A minibinder against a bacterial anti-sigma factor antagonist

A single loop arginine stands out in the otherwise helical site on this bacterial anti-sigma factor antagonist. Nothing here rests on binding measurements: structures and outcomes alike are predictions.

Target sequence: MSFTLDRAEDVLTVAVDGQLIVTNRQEFKQAILDAADQGVRIVIVDFTHTGYIDSSGLGALVSLSRRLRDVNGDLRLVGLNDDLRTLFELTRLDALFPLFASRADALASR

Starting binder, 83 residues: SNETVPEKFLRLLIEASRDVYEELKKAKEEGSPKEKEYIAKIEILKQFAKLLVEMNKDDPELANKLKAEWEAEIKRLNALVAQ

Predicted complex (target, then binder):
């Protein structure tokens, strides 16, 4: 499994190892939705070890943001590399998602 | 505002597209080598707009609104660059 999940109270941290792409984005999305059904409201996605996200992976993030907002939750992103940050800036995904330098910064925004 | 997440994303994609089309127009007028770069950025933005419509296919009224709004704006921007 290319994801590592860690839950504490209503916060889920998901570390993505390698890539978030068409072949694994549904597993990623479902794991987060299952956690939200069990009371998670803040989801931190850690991309520190992520080298690539395709359009399907980005779509999963947008869909999750929508679903979490329906329950007053939030999707927060950490650790985007320079190439990914440039893509987020181009597409204005950086205006759609809170971006943070670290997990600690993302948690402190509670 | 009563703007949904899909509607906000479309508005942001349209704003990004306007910025890139303005740069494309300048690059064409100046003969800049950056013209290819701006064309590539537009193709990325089109892919995201297509994805946004596809993600909302369960709500055909919203999906059709998003698609029509995007296509109308891109048609307008293409016409402005062609002038």

The binder's first helix runs from target Arg66 and Leu96 to that loop residue, Arg92, which forms a salt bridge with binder Asp19. Its second helix lies across target Leu90, Thr91, Leu58, Ser55 and Val62. Each variant is made from, and compared with, the best design so far, called the parent.

F48Y comes out ahead in the prediction and becomes the parent. On the second helix, the tyrosine rests against target Leu58 and Thr91, just as the phenylalanine does. Its hydroxyl may suit the partly polar surroundings, but the unchanged contacts do not explain the gain.

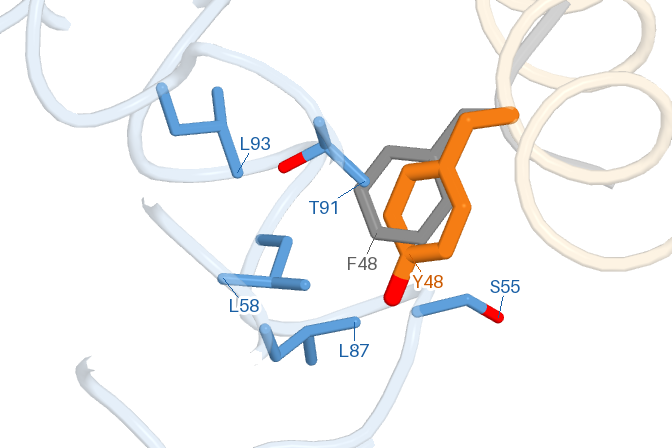
F48Y, with the old side chain in gray, the new one in orange, and target Ser55, Leu58, Leu87, Thr91 and Leu93 in blue. Throughout, dashed lines are the polar contacts of just the one model drawn; only those that persist from model to model count as bonds in the text.

L51D falls behind in the prediction and is set aside. The second-helix leucine lies against target Ser55, while the aspartate touches Ser55 and Ser56, hydrogen bonding to the former and to the backbone of the latter. Target Val62 loses binder Met55 and gains Pro6 and Leu52. In this parent, the new bonds may not repay the cost of drawing a carboxylate out of water.

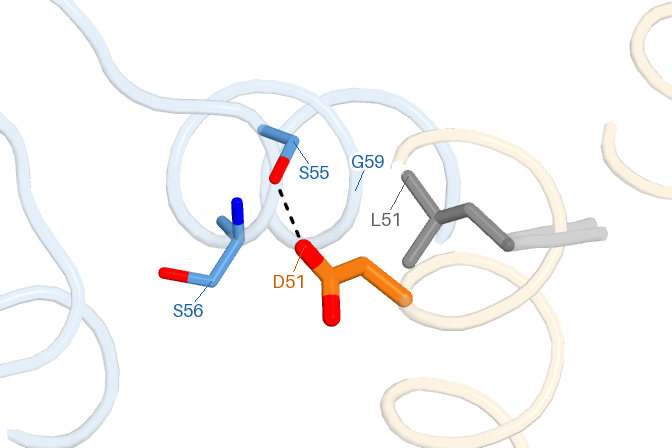
L51D beside target Ser55, Ser56 and Gly59.

With V5F+N56Q, the prediction puts the variant far behind. First-helix position 5 leaves target Arg66, Arg69 and Leu96 for Leu58, Gly59 and Val62, suggesting a displaced helix, and binder Pro6, Lys8 and Leu12 each lose a contact. On the second helix, Gln56 lacks the asparagine's hydrogen bond to target Arg66. Either swap could be responsible, and neither is kept.

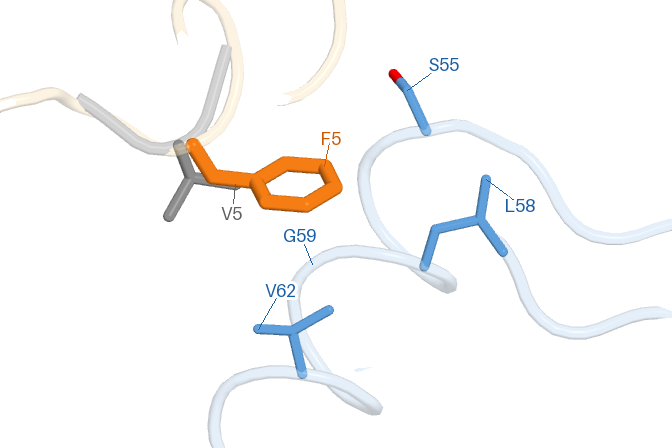
V5F near target Leu58, Gly59 and Val62, with the old binder laid onto the new pose.

L45M comes out far behind in the prediction. Leu45 of the second helix sits against target Leu90 and Thr91, whereas the methionine variant cannot be placed reliably on the target. Both side chains are hydrophobic, so leucine's branched shape may be what matters, and it stays.

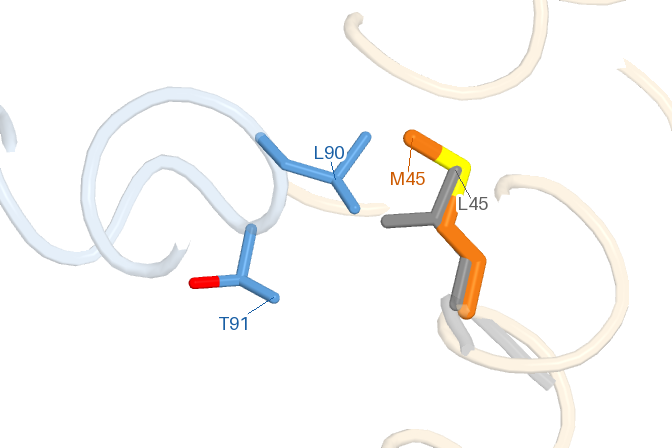
L45M laid onto the earlier design's pose, beside target Leu90 and Thr91.

The prediction leaves E15R far behind the parent, and it is dropped. Glu15 on the first helix has no lasting target contact, and the arginine only grazes target Thr91 in a different binding pose. Reversing the charge near an arginine-rich site may disfavor the original arrangement.

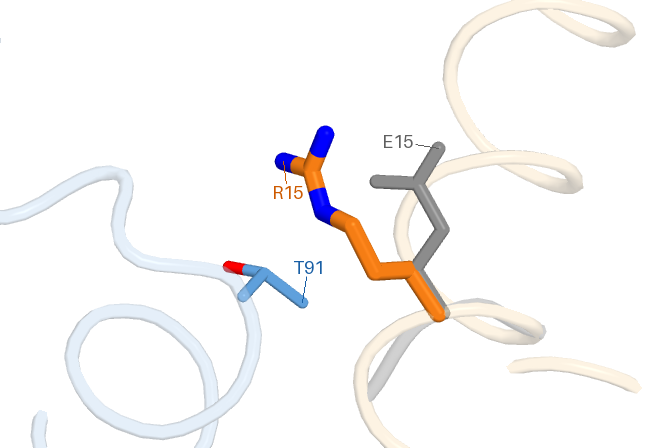
E15R and target Thr91, with the old binder laid onto the new pose.

L12S lands far behind in the prediction, so Leu12 remains. This first-helix leucine nestles against target Arg92, Ala95 and Leu96, and with serine no dependable model of the complex emerges. A small polar side chain probably leaves that largely nonpolar patch uncovered.

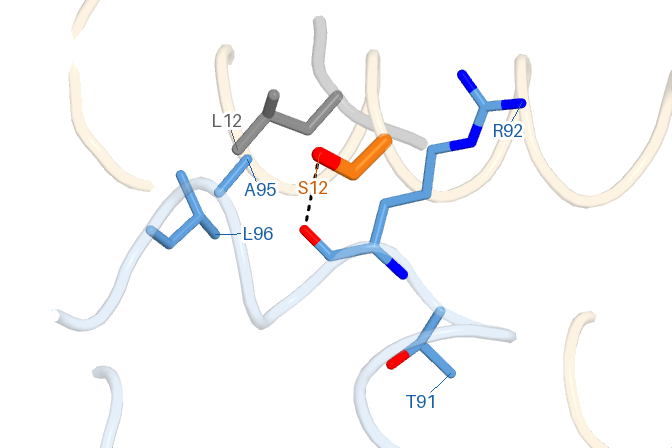
L12S facing target Thr91, Arg92, Ala95 and Leu96.

P6T+F9A comes out ahead in the prediction, and both first-helix swaps carry forward. Pro6 leans on target Arg66, while Thr6 only brushes it and Val62. Ala9 retains target Val62 but gives up the phenylalanine's contacts with Leu93 and Leu96. Binder Tyr48 now reaches target Val62 and Leu93, and binder Leu51 reaches Ser56. Removing the bulky ring may let the second helix settle closer, though neither swap is tested alone.

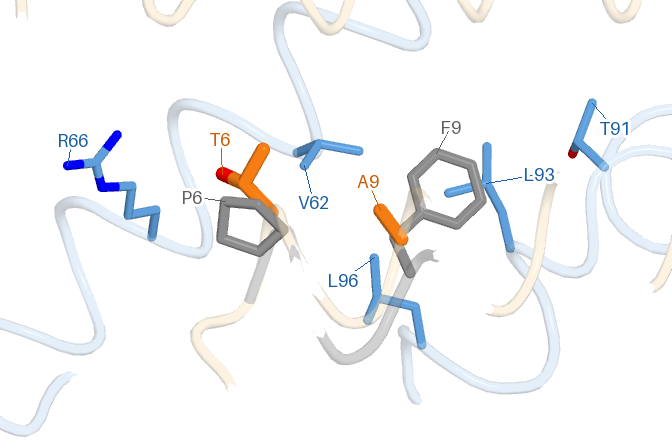
P6T+F9A with target Val62, Arg66, Thr91, Leu93 and Leu96.

A16T trails the new parent by a wide margin in the prediction and is discarded. The first-helix alanine fits against target Arg92. Threonine meets target Leu90 instead, and binder Leu12 loses Ala95. The spot seems too tight for a beta-branched residue, which is also less suited to a helix.

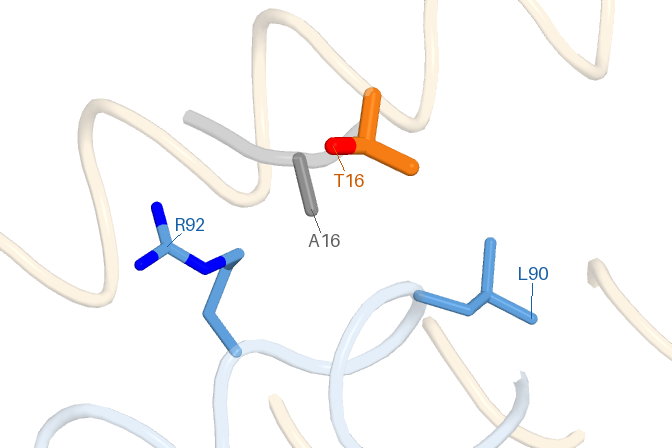
A16T next to target Leu90 and Arg92.

L10M+L51D moves ahead in the prediction and takes over as parent. Position 10 on the first helix has no steady contact with either side chain. Asp51 keeps the leucine's contacts with target Ser55 and Ser56 and adds the same hydrogen bonds as before, while binder Met55 gains target Lys29. Since L51D alone falls behind in an earlier parent, the difference may lie in Met10, the P6T+F9A background, or both.

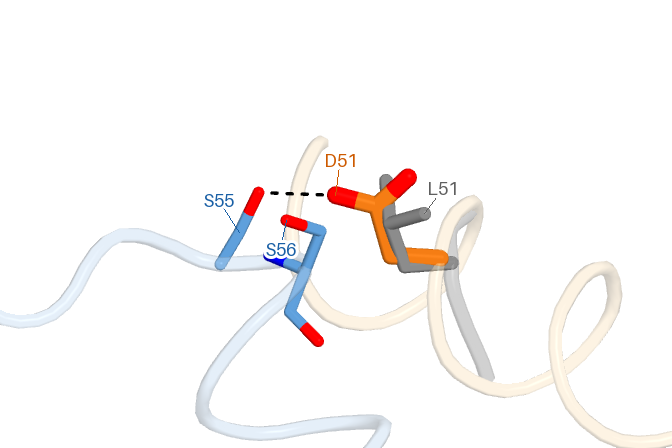
L51D with target Ser55 and Ser56.

For E23K, the predicted result is far behind, and the parent stands. Neither residue at this first-helix position holds a target contact, yet binder Asp19 loses its salt bridge to target Arg92, and binder Gln47 and Tyr48 lose target Ser55 and Leu93, respectively. A positive charge one turn from Asp19 may make the region less welcoming to the arginine.

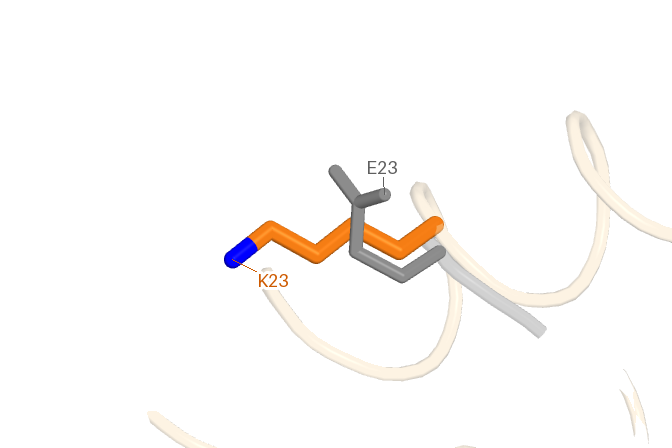
E23K, with no target residue close enough to be drawn.

L45K+L52Q comes out far behind in the prediction and is not kept. These second-helix leucines cover target Leu90 and Thr91 (Leu45) and target Val62 (Leu52), and without them the binder's placement is uncertain. Burying charged or polar groups there is probably costly, but the two effects cannot be separated.

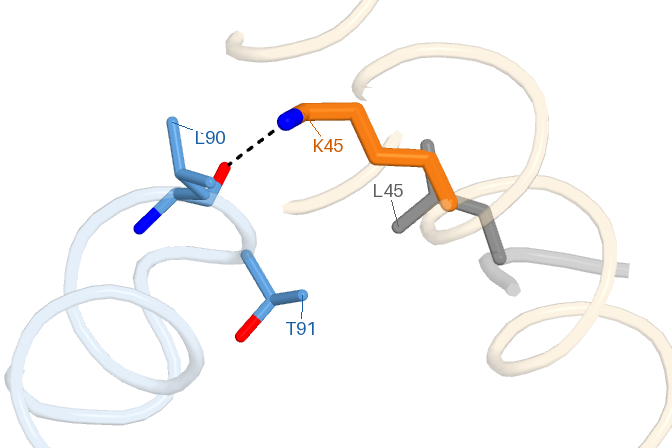
L45K beside target Leu90 and Thr91.

The prediction puts M55E ahead, making it the parent. The second-helix methionine lies along target Arg25, Lys29, Gly59 and Ala60. Glutamate preserves most of that packing and forms salt bridges with Arg25 and Lys29, while its backbone hydrogen bonds to target Lys29 and Ser63. Binder Asp51 also gains a hydrogen bond to target Ser56. Matching an acid to this basic patch is the likely benefit.

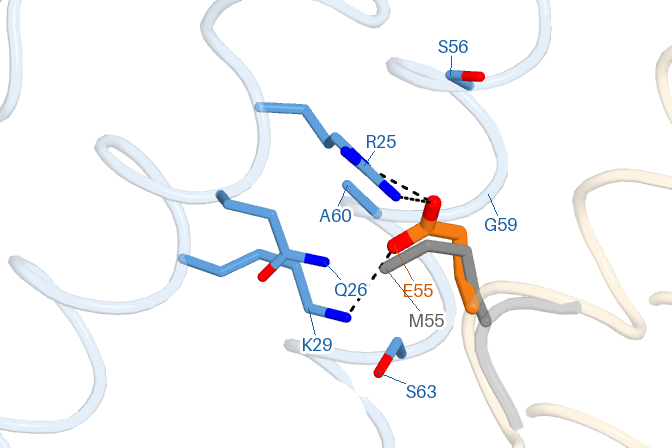
M55E among target Arg25, Lys29, Gly59, Ala60 and Ser63.

L62E comes out about level in the prediction, so the parent is retained. Binder Leu62, on the third helix, only skims target Arg66, and the glutamate forms no stable contact. The position appears too peripheral for an acid to pair with that arginine.

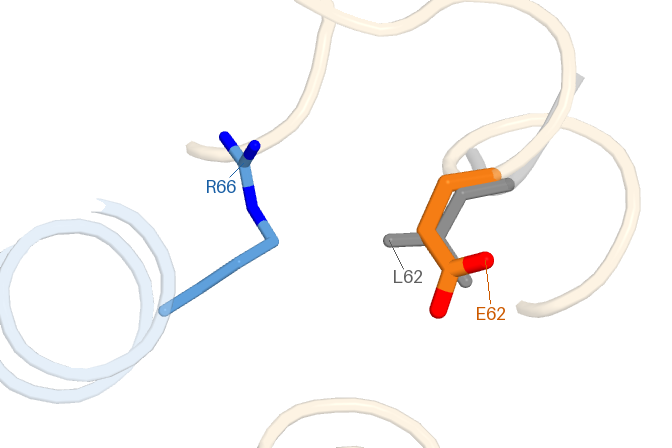
L62E near target Arg66.

L12K+L52V drops behind in the prediction, and neither swap carries forward. Lys12 still lies against target Arg92 and Ala95 and adds Leu96, and Val52 still meets target Val62. However, binder Tyr48 loses target Leu93, and Asp51 loses a hydrogen bond to target Ser56. The cause could be like charges meeting at Arg92, valine's shorter reach, or both.

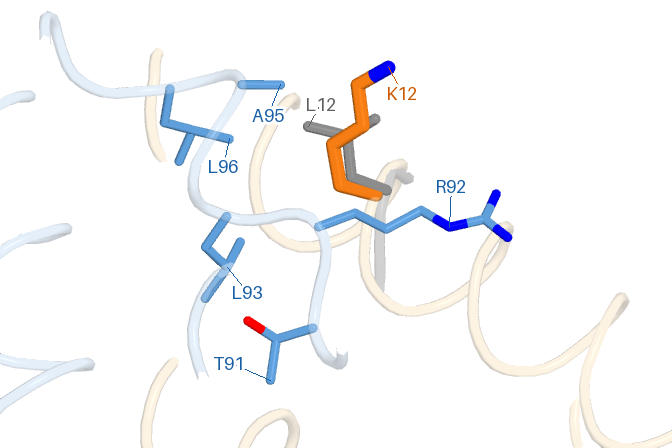
L12K with target Arg92, Ala95, Leu96 and their neighbors.

With E15D+Q47K, the variant comes out behind in the prediction and is set aside. Position 15 makes only glancing contact with target Arg92 as either acid. On the second helix, Gln47 rests on target Ser55, which lysine hardly reaches. That looser contact or aspartate's lower helix propensity might account for the loss.

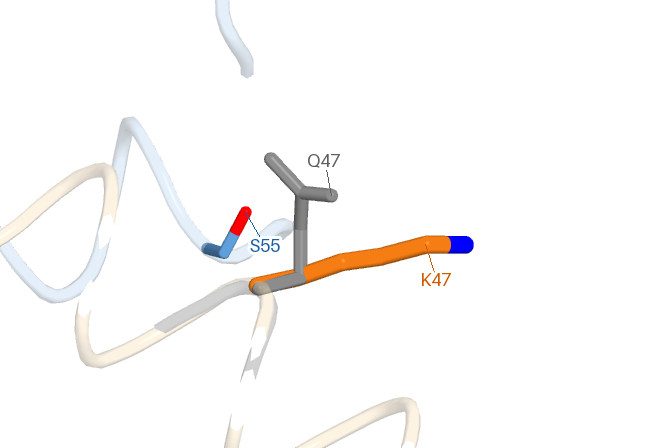
Q47K beside target Ser55.

V20Q runs roughly even with the parent in the prediction and is not adopted. The first-helix valine just brushes target Leu90, and the longer glutamine lies against it more fully, with no apparent benefit.

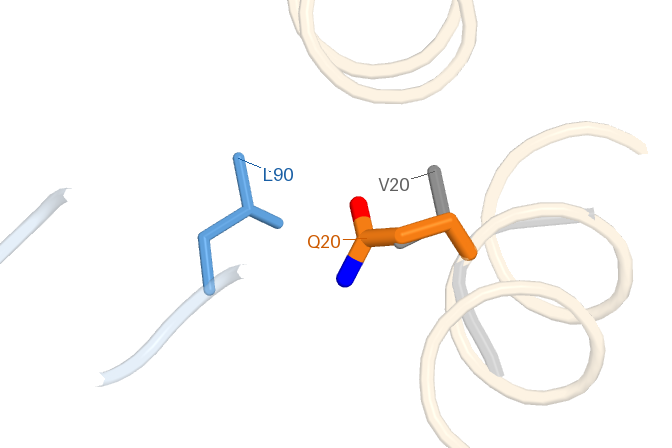
V20Q next to target Leu90.

The best design overall carries P6T+F9A+L10M+F48Y+L51D+M55E. It comes out far ahead of the start in the prediction, with a confidently modelled interface.

Final binder: SNETVTEKAMRLLIEASRDVYEELKKAKEEGSPKEKEYIAKIEILKQYAKDLVEENKDDPELANKLKAEWEAEIKRLNALVAQ

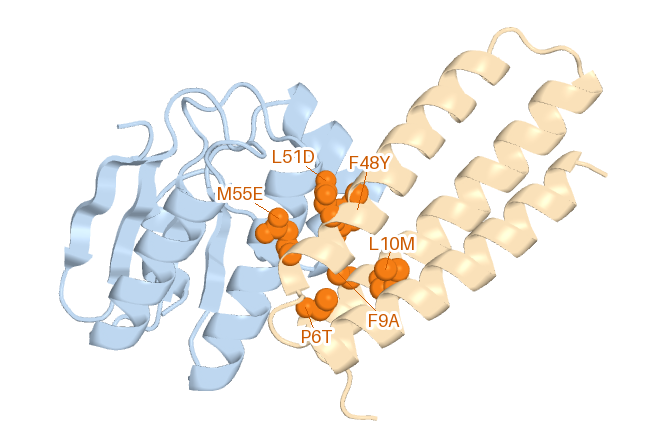
The final complex, with the target in pale blue, the binder in pale orange and side chains that differ from the start as orange spheres.

The predictions favor a hydrophobic center with acidic edges. In the center, binder Leu45 covers target Leu90 and Thr91, Tyr48 meets target Leu58, Thr91 and Leu93, Leu52 sits on target Val62, and Leu12 lies against target Arg92 and Ala95. Alanine is preferred at binder position 16, and at position 9 when paired with Thr6. At the edges, binder Asp19 pairs with target Arg92, Glu55 with target Arg25 and Lys29, and Asp58 with target Arg66 and Arg67. Binder Asn56 hydrogen bonds to target Arg66. Asp51 does so to target Ser55 and Ser56, but is favored only alongside Thr6, Ala9 and Met10.

On the binder, the predictions argue against positive charge at 15 or 23, even though the original glutamates make little or no contact, and against serine at 12, threonine at 16 and replacing Leu45, even with methionine. A bulky ring at 5, glutamine at 56, lysine at 12 or 47, aspartate at 15 and replacing Leu52 also look unfavorable, though each is seen only in a paired swap.